The target is the S4 RNA-binding domain of tyrosine-tRNA ligase from Levilactobacillus brevis.

Target sequence: TNIVELLTETAIEPSRRQAREDITNGAITINGERCTDTDAQLNPKTNFSGKFMVIRRGKKNYFLAKVK

Starting nanobody, numbered sequentially along the chain: QVQLVESGGGLVQAGGSLRLACIASGRTFSNYIMAWFRQAPGKEREFVAAIDWSDGDTYYGESVKGRFTISRDNAKNTVYLQMNRLKPEDTAVYFCAADRRSSSDVVTIVNAAFWGQGTQVTVSS

Structure prediction before any mutation:
Amino acid sequence: TNIVELLTETAIEPSRRQAREDITNGAITINGERCTDTDAQLNPKTNFSGKFMVIRRGKKNYFLAKVK
Amino acid sequence: QVQLVESGGGLVQAGGSLRLACIASGRTFSNYIMAWFRQAPGKEREFVAAIDWSDGDTYYGESVKGRFTISRDNAKNTVYLQMNRLKPEDTAVYFCAADRRSSSDVVTIVNAAFWGQGTQVTVSS
Repeated sequence: TNIVELLTETAIEPSRRQAREDITNGAITINGERCTDTDAQLNPKTNFSGKFMVIRRGKKNYFLAKVK
Repeated sequence: QVQLVESGGGLVQAGGSLRLACIASGRTFSNYIMAWFRQAPGKEREFVAAIDWSDGDTYYGESVKGRFTISRDNAKNTVYLQMNRLKPEDTAVYFCAADRRSSSDVVTIVNAAFWGQGTQVTVSS
């Protein structure tokens, strides 16, 4: 799943534009690692112990994304 | 409004156990996720564990999987974190957090609107 799509479909970001801006500015971490590539693909098996990921937006906004 | 209060921290020897409690007040949590995070000095806040109240699913950070157990007590509106086989690396301030579960495809723990003040856990070698 593309990171911009994930962030907007989950409403973590209000729009694709805001999502790209926040990613490029380094405001997004995935499982504690900063993600700055707006084309990044998120692989549940690699990044989530097969079940979930923890996303931080900005300084204190944490989200748990459950993988179906 | 939700208030979260952590307790149960303290000093413990490596290999020992502690049980943290997070008491929530202000409303019913049937559609909430409750989570524990921790932060050691000089490090970013790290996810520890979470429990989804709606289905009882639990989620664990890789560094604590197999050693920590998250559970809940609906009657007391309380979430517990049982910490076993503690290591010096587990030393941190532990924070409880909560937010409403969103969307059927993604379960969310939303921004710091409902965070506790933290409880210190220190594991000596």

All structures and binding outcomes here are predictions, with no experimental measurements behind them.

## Round 1: D57E/V110L

In the starting nanobody, Asp57 in CDR2 formed a salt bridge with target Lys66, while Val110 in CDR3 grazed target Tyr62 and Phe63. D57E/V110L was predicted to be neutral and was not kept. The longer Glu57 reached both Lys51 and Lys66 on the target, and Leu110 packed on target Leu64 with a hydrogen bond between their backbones. Why these extra contacts brought no gain is unclear.

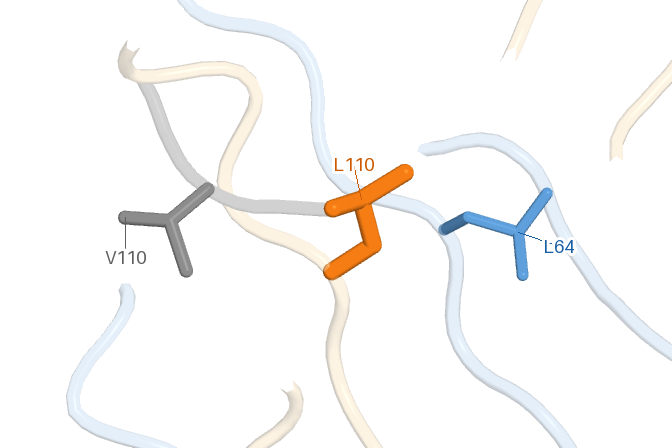
V110L near target Leu64, with the old binder laid onto the new pose, the old side chain gray, the new one orange and target residues blue. Dashes in these pictures mark polar contacts in a single prediction; the text follows the consensus of the predictions, so the two can differ.

## Round 2: Y59N/V107P

Tyr59 in CDR2 lay against target Phe52 and Lys66 and hydrogen-bonded to the lysine, which Val107 in CDR3 also touched. With Y59N/V107P, computed binding went down, and the pair was dropped. The variant could not be placed reliably on the target. Losing the aromatic ring or constraining the loop with proline could each have been responsible.

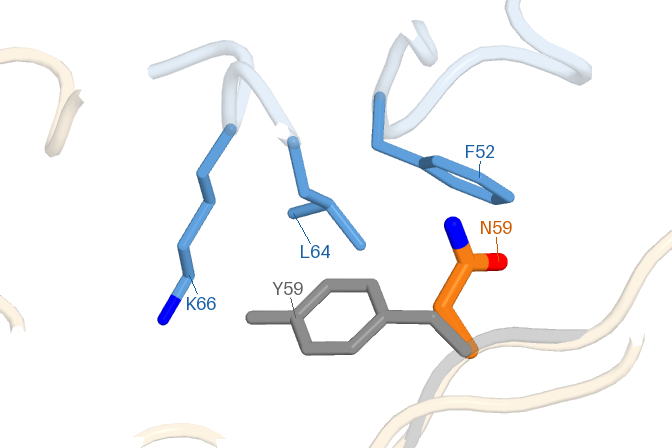
Y59N with target Phe52, Leu64 and Lys66, the variant laid onto the earlier pose.

## Round 3: V107A/T108N/A112L

Three CDR3 residues changed: Val107, which rested on target Lys66; Thr108, which brushed target Leu64; and Ala112, which sat against target Lys60. The trio was predicted to strengthen binding and became the working design.

Asn108 and Leu112 made backbone-to-backbone hydrogen bonds with target Lys66 and Tyr62, and Leu112 packed on target Tyr62 and Leu64. Ala107 made only light contacts. CDR3 seems to have settled along the target's strand, outweighing the contacts that binder Asp55 and Tyr59 lost with Lys66.

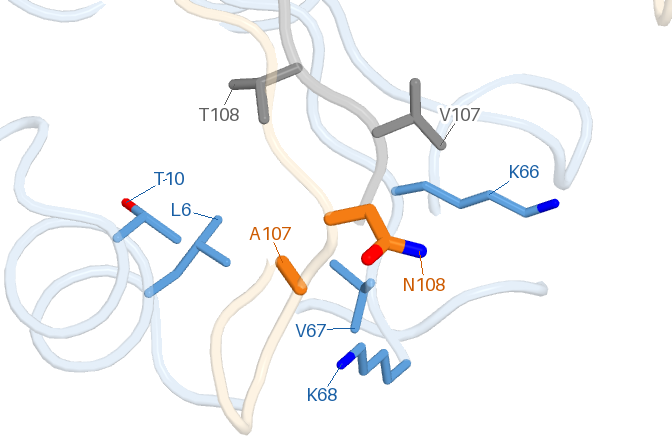
V107A/T108N with target Leu6, Thr10 and Lys66 to Lys68, the old binder laid onto the new pose.

## Round 4: V110I/L112H

Binder Val110 and Leu112 now bonded through their backbones to target Leu64 and Tyr62, with the leucine packing on both. Computed binding fell sharply with V110I/L112H, which was discarded. Ile110 kept its bond and added packing on Leu64, but His112 scarcely reached either target residue. A more polar ring probably suits this hydrophobic patch less well than leucine.

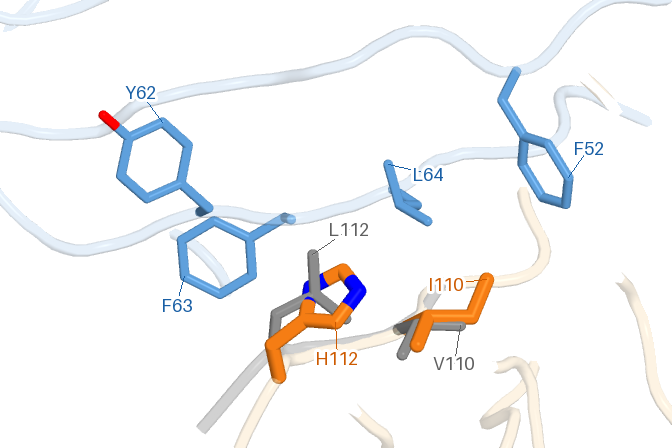
V110I/L112H with target Phe52, Tyr62, Phe63 and Leu64.

## Round 5: A35V/S103W/I109W

Ala35 in CDR1 just reached target Leu64. In CDR3, Ser103 hydrogen-bonded to target Lys68, and Ile109 nestled among target Thr10, Ile12, Phe63 and Ala65. The three mutations were computed to be unfavorable and were not adopted. Val35 changed little, and Trp103 found no stable partner. Trp109 bonded to the backbone of Thr10 but lost the packing on Ile12 and Phe63, suggesting a poor fit for its broad ring.

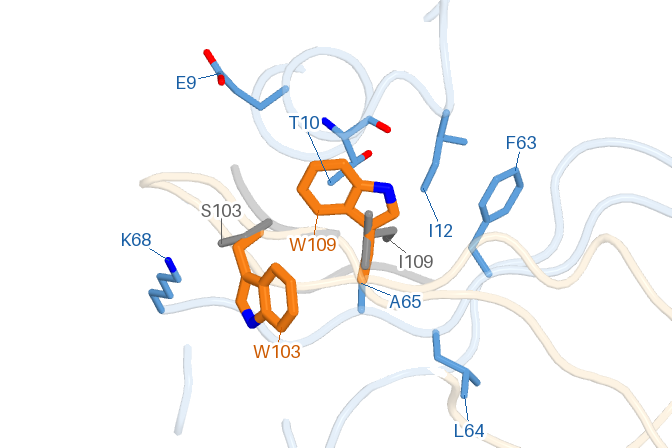
I109W/S103W with target Thr10, Ile12, Phe63, Ala65, Lys68 and their neighbors.

## Round 6: S102R/V110Y

In CDR3, Ser102 had no consistent target contact, and Val110 held target Leu64 through its backbone. S102R/V110Y was predicted to be beneficial and was carried forward.

Arg102 reached the backbone of target Thr10 with a hydrogen bond. Tyr110 kept the backbone pairing and packed on both target Leu64 and Lys66, plausibly because a ring can span a leucine and the hydrocarbon stem of a lysine. Binder Asp52 also gained a salt bridge with Lys66.

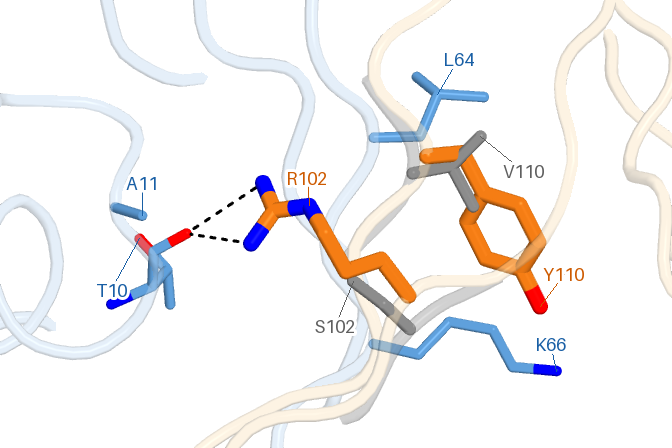
V110Y/S102R with target Thr10, Ala11, Leu64 and Lys66.

## Round 7: Y59R/S104H/N111H

Binder Tyr59 covered target Phe48, Phe52 and Lys66, hydrogen-bonding to the last. In CDR3, Ser104 had a backbone hydrogen bond with target Lys68, and Asn111 leaned on target Phe63. The set was predicted to weaken binding greatly and was set aside.

His104 added bonds to the backbone of target Glu9 and Thr10, and His111 stayed on Phe63. Of tyrosine's three partners, however, Arg59 kept only Phe52. Binder Phe47 lost Phe52 and binder Tyr110 lost Lys66, so disrupted aromatic packing may have outweighed the new bonds.

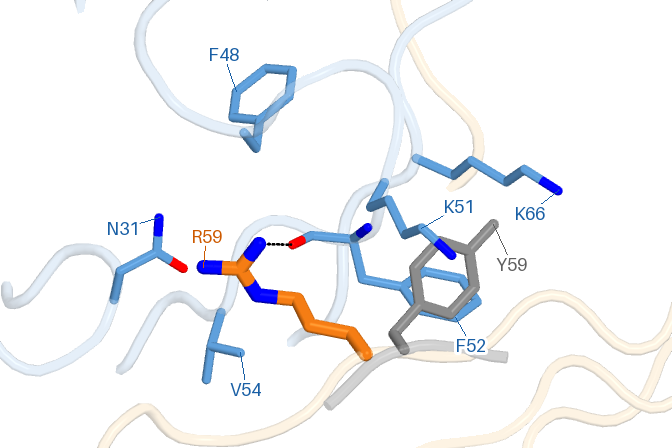
Y59R with target Phe48, Phe52, Lys66 and nearby residues.

## Round 8: D105N/Y110L

Asp105 in CDR3 lightly touched target Lys68, while Tyr110 spanned target Leu64 and Lys66. Computed binding dropped steeply with D105N/Y110L, so the working design stood. Asn105 remained peripheral, and Leu110 kept its contacts with Leu64 but missed Lys66. The lost ring is a likely cause, although binder Glu44 also lost a salt bridge with target Arg34.

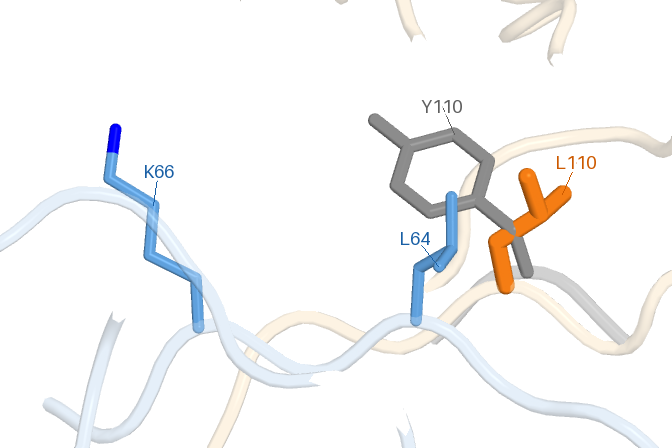
Y110L with target Leu64 and Lys66.

## Round 9: A107K/Y110V

Binder Ala107 sat close to target Thr10 and Lys66 to Lys68, and binder Tyr110 lay across target Leu64 and Lys66. This pair was computed to be strongly unfavorable and was dropped. Lys107 made no lasting contact, and Val110 retained only the backbone bond. The variant gave up the ring's packing and put a long, positive side chain near two target lysines, and either may have hurt.

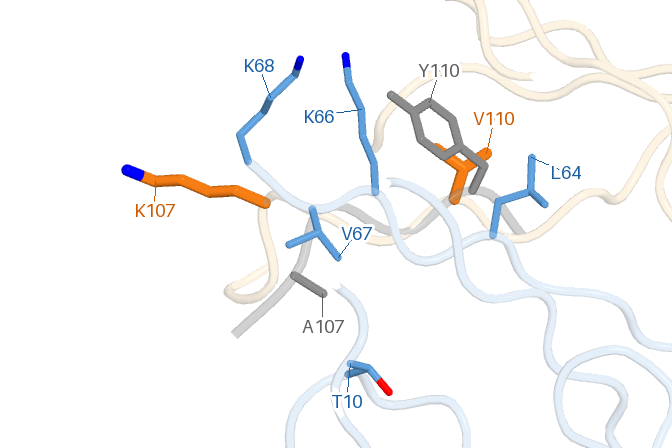
Y110V/A107K with target Thr10, Leu64 and Lys66 to Lys68.

## Round 10: I33V/Y59R

Ile33 in CDR1 packed on target Leu64, and binder Tyr59 on target Phe48, Phe52 and Lys66. I33V/Y59R was predicted to be highly deleterious and was not kept. Val33 touched Phe52 as well as Leu64, and Arg59 hydrogen-bonded to target Asn31 and the backbone of Phe52. Yet binder Phe47 lost Phe52 and Leu64, and binder Tyr110 lost Lys66. The resemblance to round 7 points to the arginine.

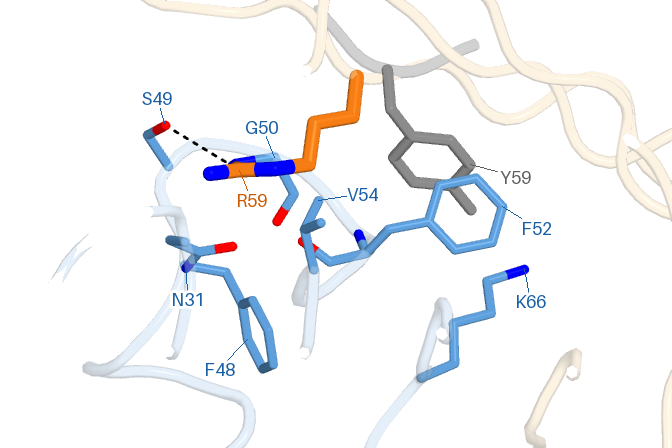
Y59R with target Asn31, Phe48, Phe52, Lys66 and their neighbors.

## Round 11: D55S/Y59F/Y110R

All three original binder residues met target Lys66: Asp55 in CDR2 by a salt bridge, Tyr59 by packing and a hydrogen bond, and Tyr110 by packing. Computed binding went far down, and the working design stayed. No dependable pose emerged. Removing an acid and a hydroxyl while adding a positive charge probably made the surface inhospitable to that lysine.

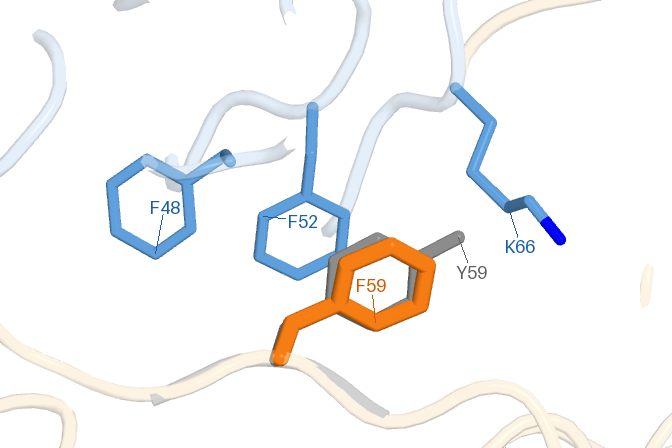
Y59F with target Phe48, Phe52 and Lys66, the variant laid onto the earlier pose.

## Round 12: M34F/V106L

Met34 in CDR1 had no regular contact with the target. Val106 in CDR3 touched target Glu9 and paired its backbone with target Lys68. Computed binding went up with M34F/V106L, giving a new working design.

Leu106 kept both contacts and extended along the target's helix to Glu5 and Leu6, while binder Ser104 gained packing on target Thr10. Leucine's longer reach is the visible explanation. Phe34 stayed out of the interface, though it may have helped indirectly.

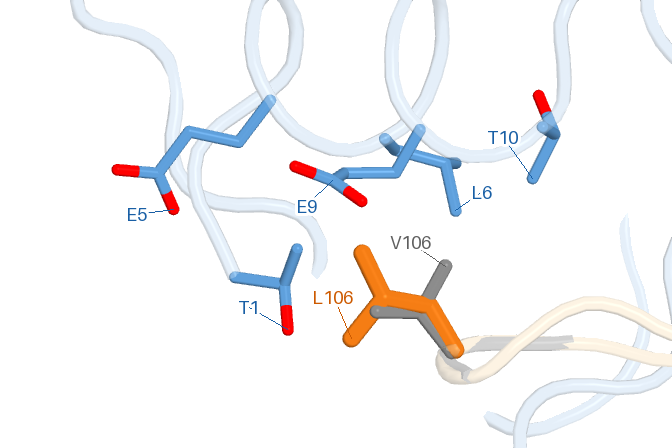
V106L with target Thr1, Glu5, Leu6, Glu9 and Thr10.

## Round 13: R101L/I109L

In CDR3, Arg101 had no stable target partner, while Ile109 fitted against target Thr10, Ile12 and Ala65. The pair was predicted to weaken binding severely and was discarded. Leu101 touched target Lys66 and Leu109 added target Ile55, but the pose shifted. Framework residues Phe37 and Phe47 lost target Val54 and Phe52, respectively, and binder Arg102 lost its bond to Thr10. The local gains apparently cost the wider fit.

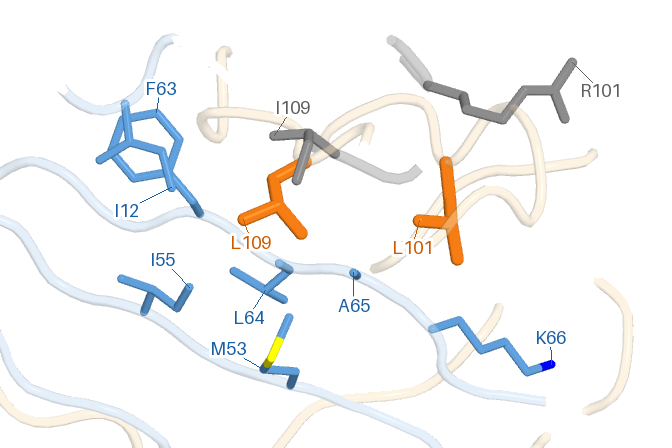
I109L/R101L with target Ile12, Ile55, Ala65, Lys66 and surrounding residues.

## Round 14: I33E/Y59L

Binder Ile33 rested on target Leu64, and binder Tyr59 on target Phe52 and Lys66. I33E/Y59L was computed to be unfavorable and was left behind. Glu33 formed a salt bridge with Lys66, but binder Asp52 and Asp55 lost theirs, so the new acid may simply have displaced two others. Leu59 packed on Phe52, Leu64 and Lys66, while binder Phe47 lost Leu64.

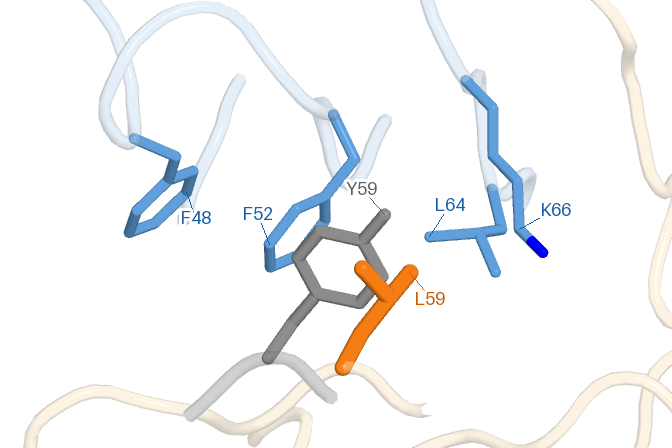
Y59L with target Phe48, Phe52, Leu64 and Lys66.

## Round 15: I33M/N111P

Binder Ile33 and Asn111 lay against target Leu64 and Phe63, respectively. I33M/N111P was predicted to leave binding about the same, and the working design remained. Met33 traded Leu64 for target Lys66, and Pro111 kept the contact with Phe63. Both positions seem able to accept these nonpolar replacements.

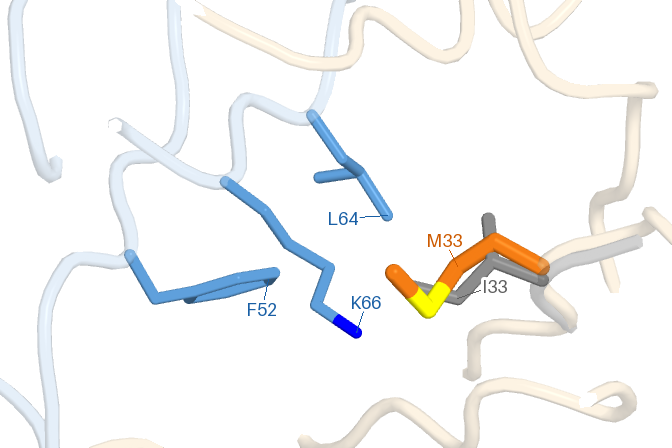
I33M with target Phe52, Leu64 and Lys66.

## Round 16: Y59D/N108D

Binder Tyr59 packed on target Phe52 and Lys66, and binder Asn108 paired with the backbone of Lys66. Computed binding declined with Y59D/N108D, which was not adopted. Asp108 kept the pairing and gained a salt bridge with target Lys68, but binder Ser103 lost its bond to that lysine. Asp59 bonded to target Ser49 and the backbone of Phe52 while losing Lys66, and binder Phe47 lost Phe52. Polar contacts again seemed a poor substitute for the tyrosine.

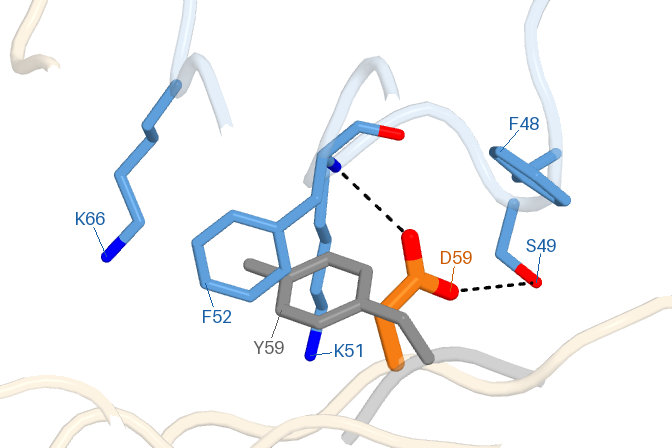
Y59D with target Phe48, Ser49, Lys51, Phe52 and Lys66.

## Round 17: D99N/D105K/N111P

In CDR3, Asp99 made no consistent target contact, Asp105 sat near the like charge of target Glu9, and Asn111 touched target Phe63. The combination was predicted to be beneficial and became the working design.

Lys105 made a backbone hydrogen bond with Glu9, Pro111 stayed on Phe63, and Asn99 remained out of contact. Binder Ile109 gained Phe63, and binder Leu112 regained its backbone bond with target Tyr62. Relieving charge repulsion may have contributed, but the uncharged Asn105 was part of an unfavorable pair in round 8, and no mutation here was tested alone.

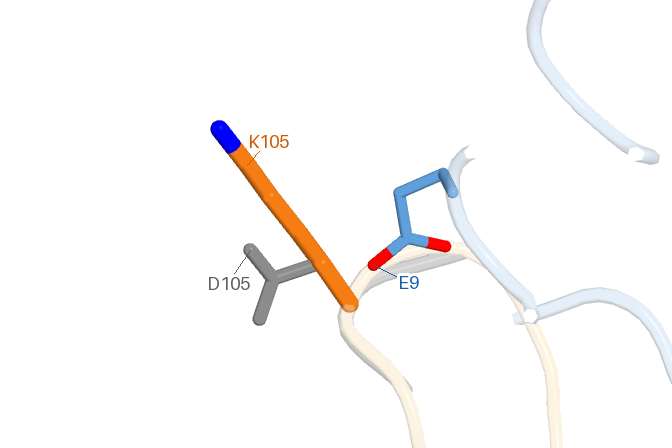
D105K beside target Glu9.

## Round 18: A107Q/N108R

Binder Ala107 lightly touched the target's helix and its last three residues, while binder Asn108 bonded to the backbone of target Lys66. A107Q/N108R was computed to be very unfavorable and was not kept. Gln107 packed on target Leu6, but binder Leu106 lost that residue and target Glu5, suggesting crowding. Arg108 preserved the backbone bond while placing a positive charge beside Lys66.

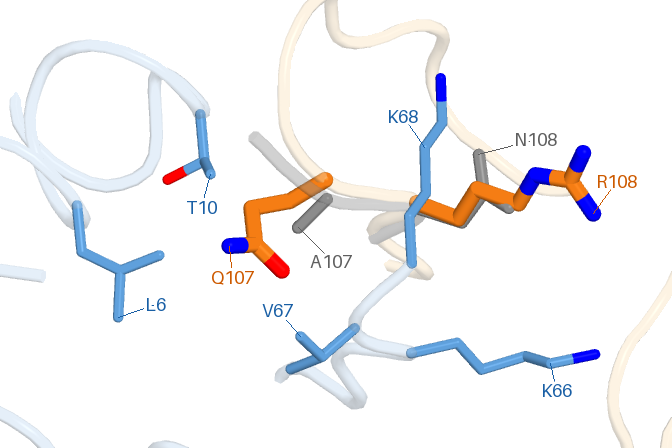
A107Q/N108R with target Leu6, Thr10 and Lys66 to Lys68.

## What this target wants

The best design came from round 17 and was predicted, in a confident pose, to bind far better than the starting nanobody. It carried M34F/D99N/S102R/D105K/V106L/V107A/T108N/V110Y/N111P/A112L.

Final sequence: QVQLVESGGGLVQAGGSLRLACIASGRTFSNYIFAWFRQAPGKEREFVAAIDWSDGDTYYGESVKGRFTISRDNAKNTVYLQMNRLKPEDTAVYFCAANRRRSSKLANIYPLAFWGQGTQVTVSS

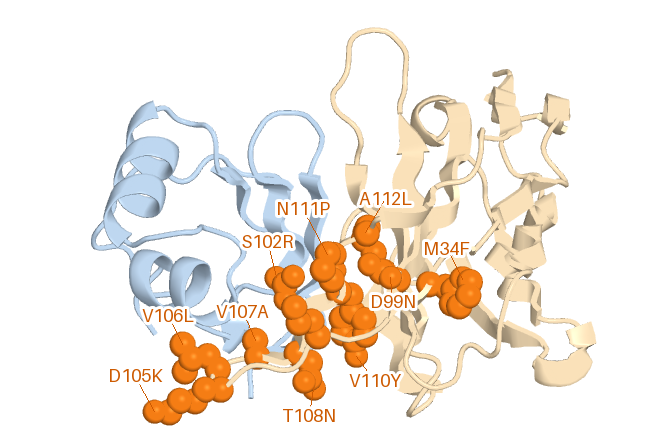
The final complex, with the target pale blue, the binder pale orange and side chains that differ from the start as orange spheres.

Since the mutations came in groups, individual preferences remain inferences. The predictions favor a CDR3 running along the target's last strand, with binder positions 106, 108, 110 and 112 pairing backbones with target Lys68, Lys66, Leu64 and Tyr62. They favor leucine at 106 against the helix, a small alanine at 107, isoleucine at 109 between helix and strand, tyrosine at 110 and leucine at 112. Polar residues at binder positions 102 to 105 reach target Glu9, Thr10 and Lys68.

The nanobody's Phe37, Phe47 and Trp115 cover the target's hydrophobic face at Phe52, Val54, Tyr62 and Leu64. Target Lys66 is best served by binder Asp52 and Asp55 together with the rings of Tyr59 and Tyr110. The predictions argue against replacing either tyrosine, enlarging position 107, reshaping 109, adding positive charge near Lys66, or gaining polar contacts at the cost of aromatic packing.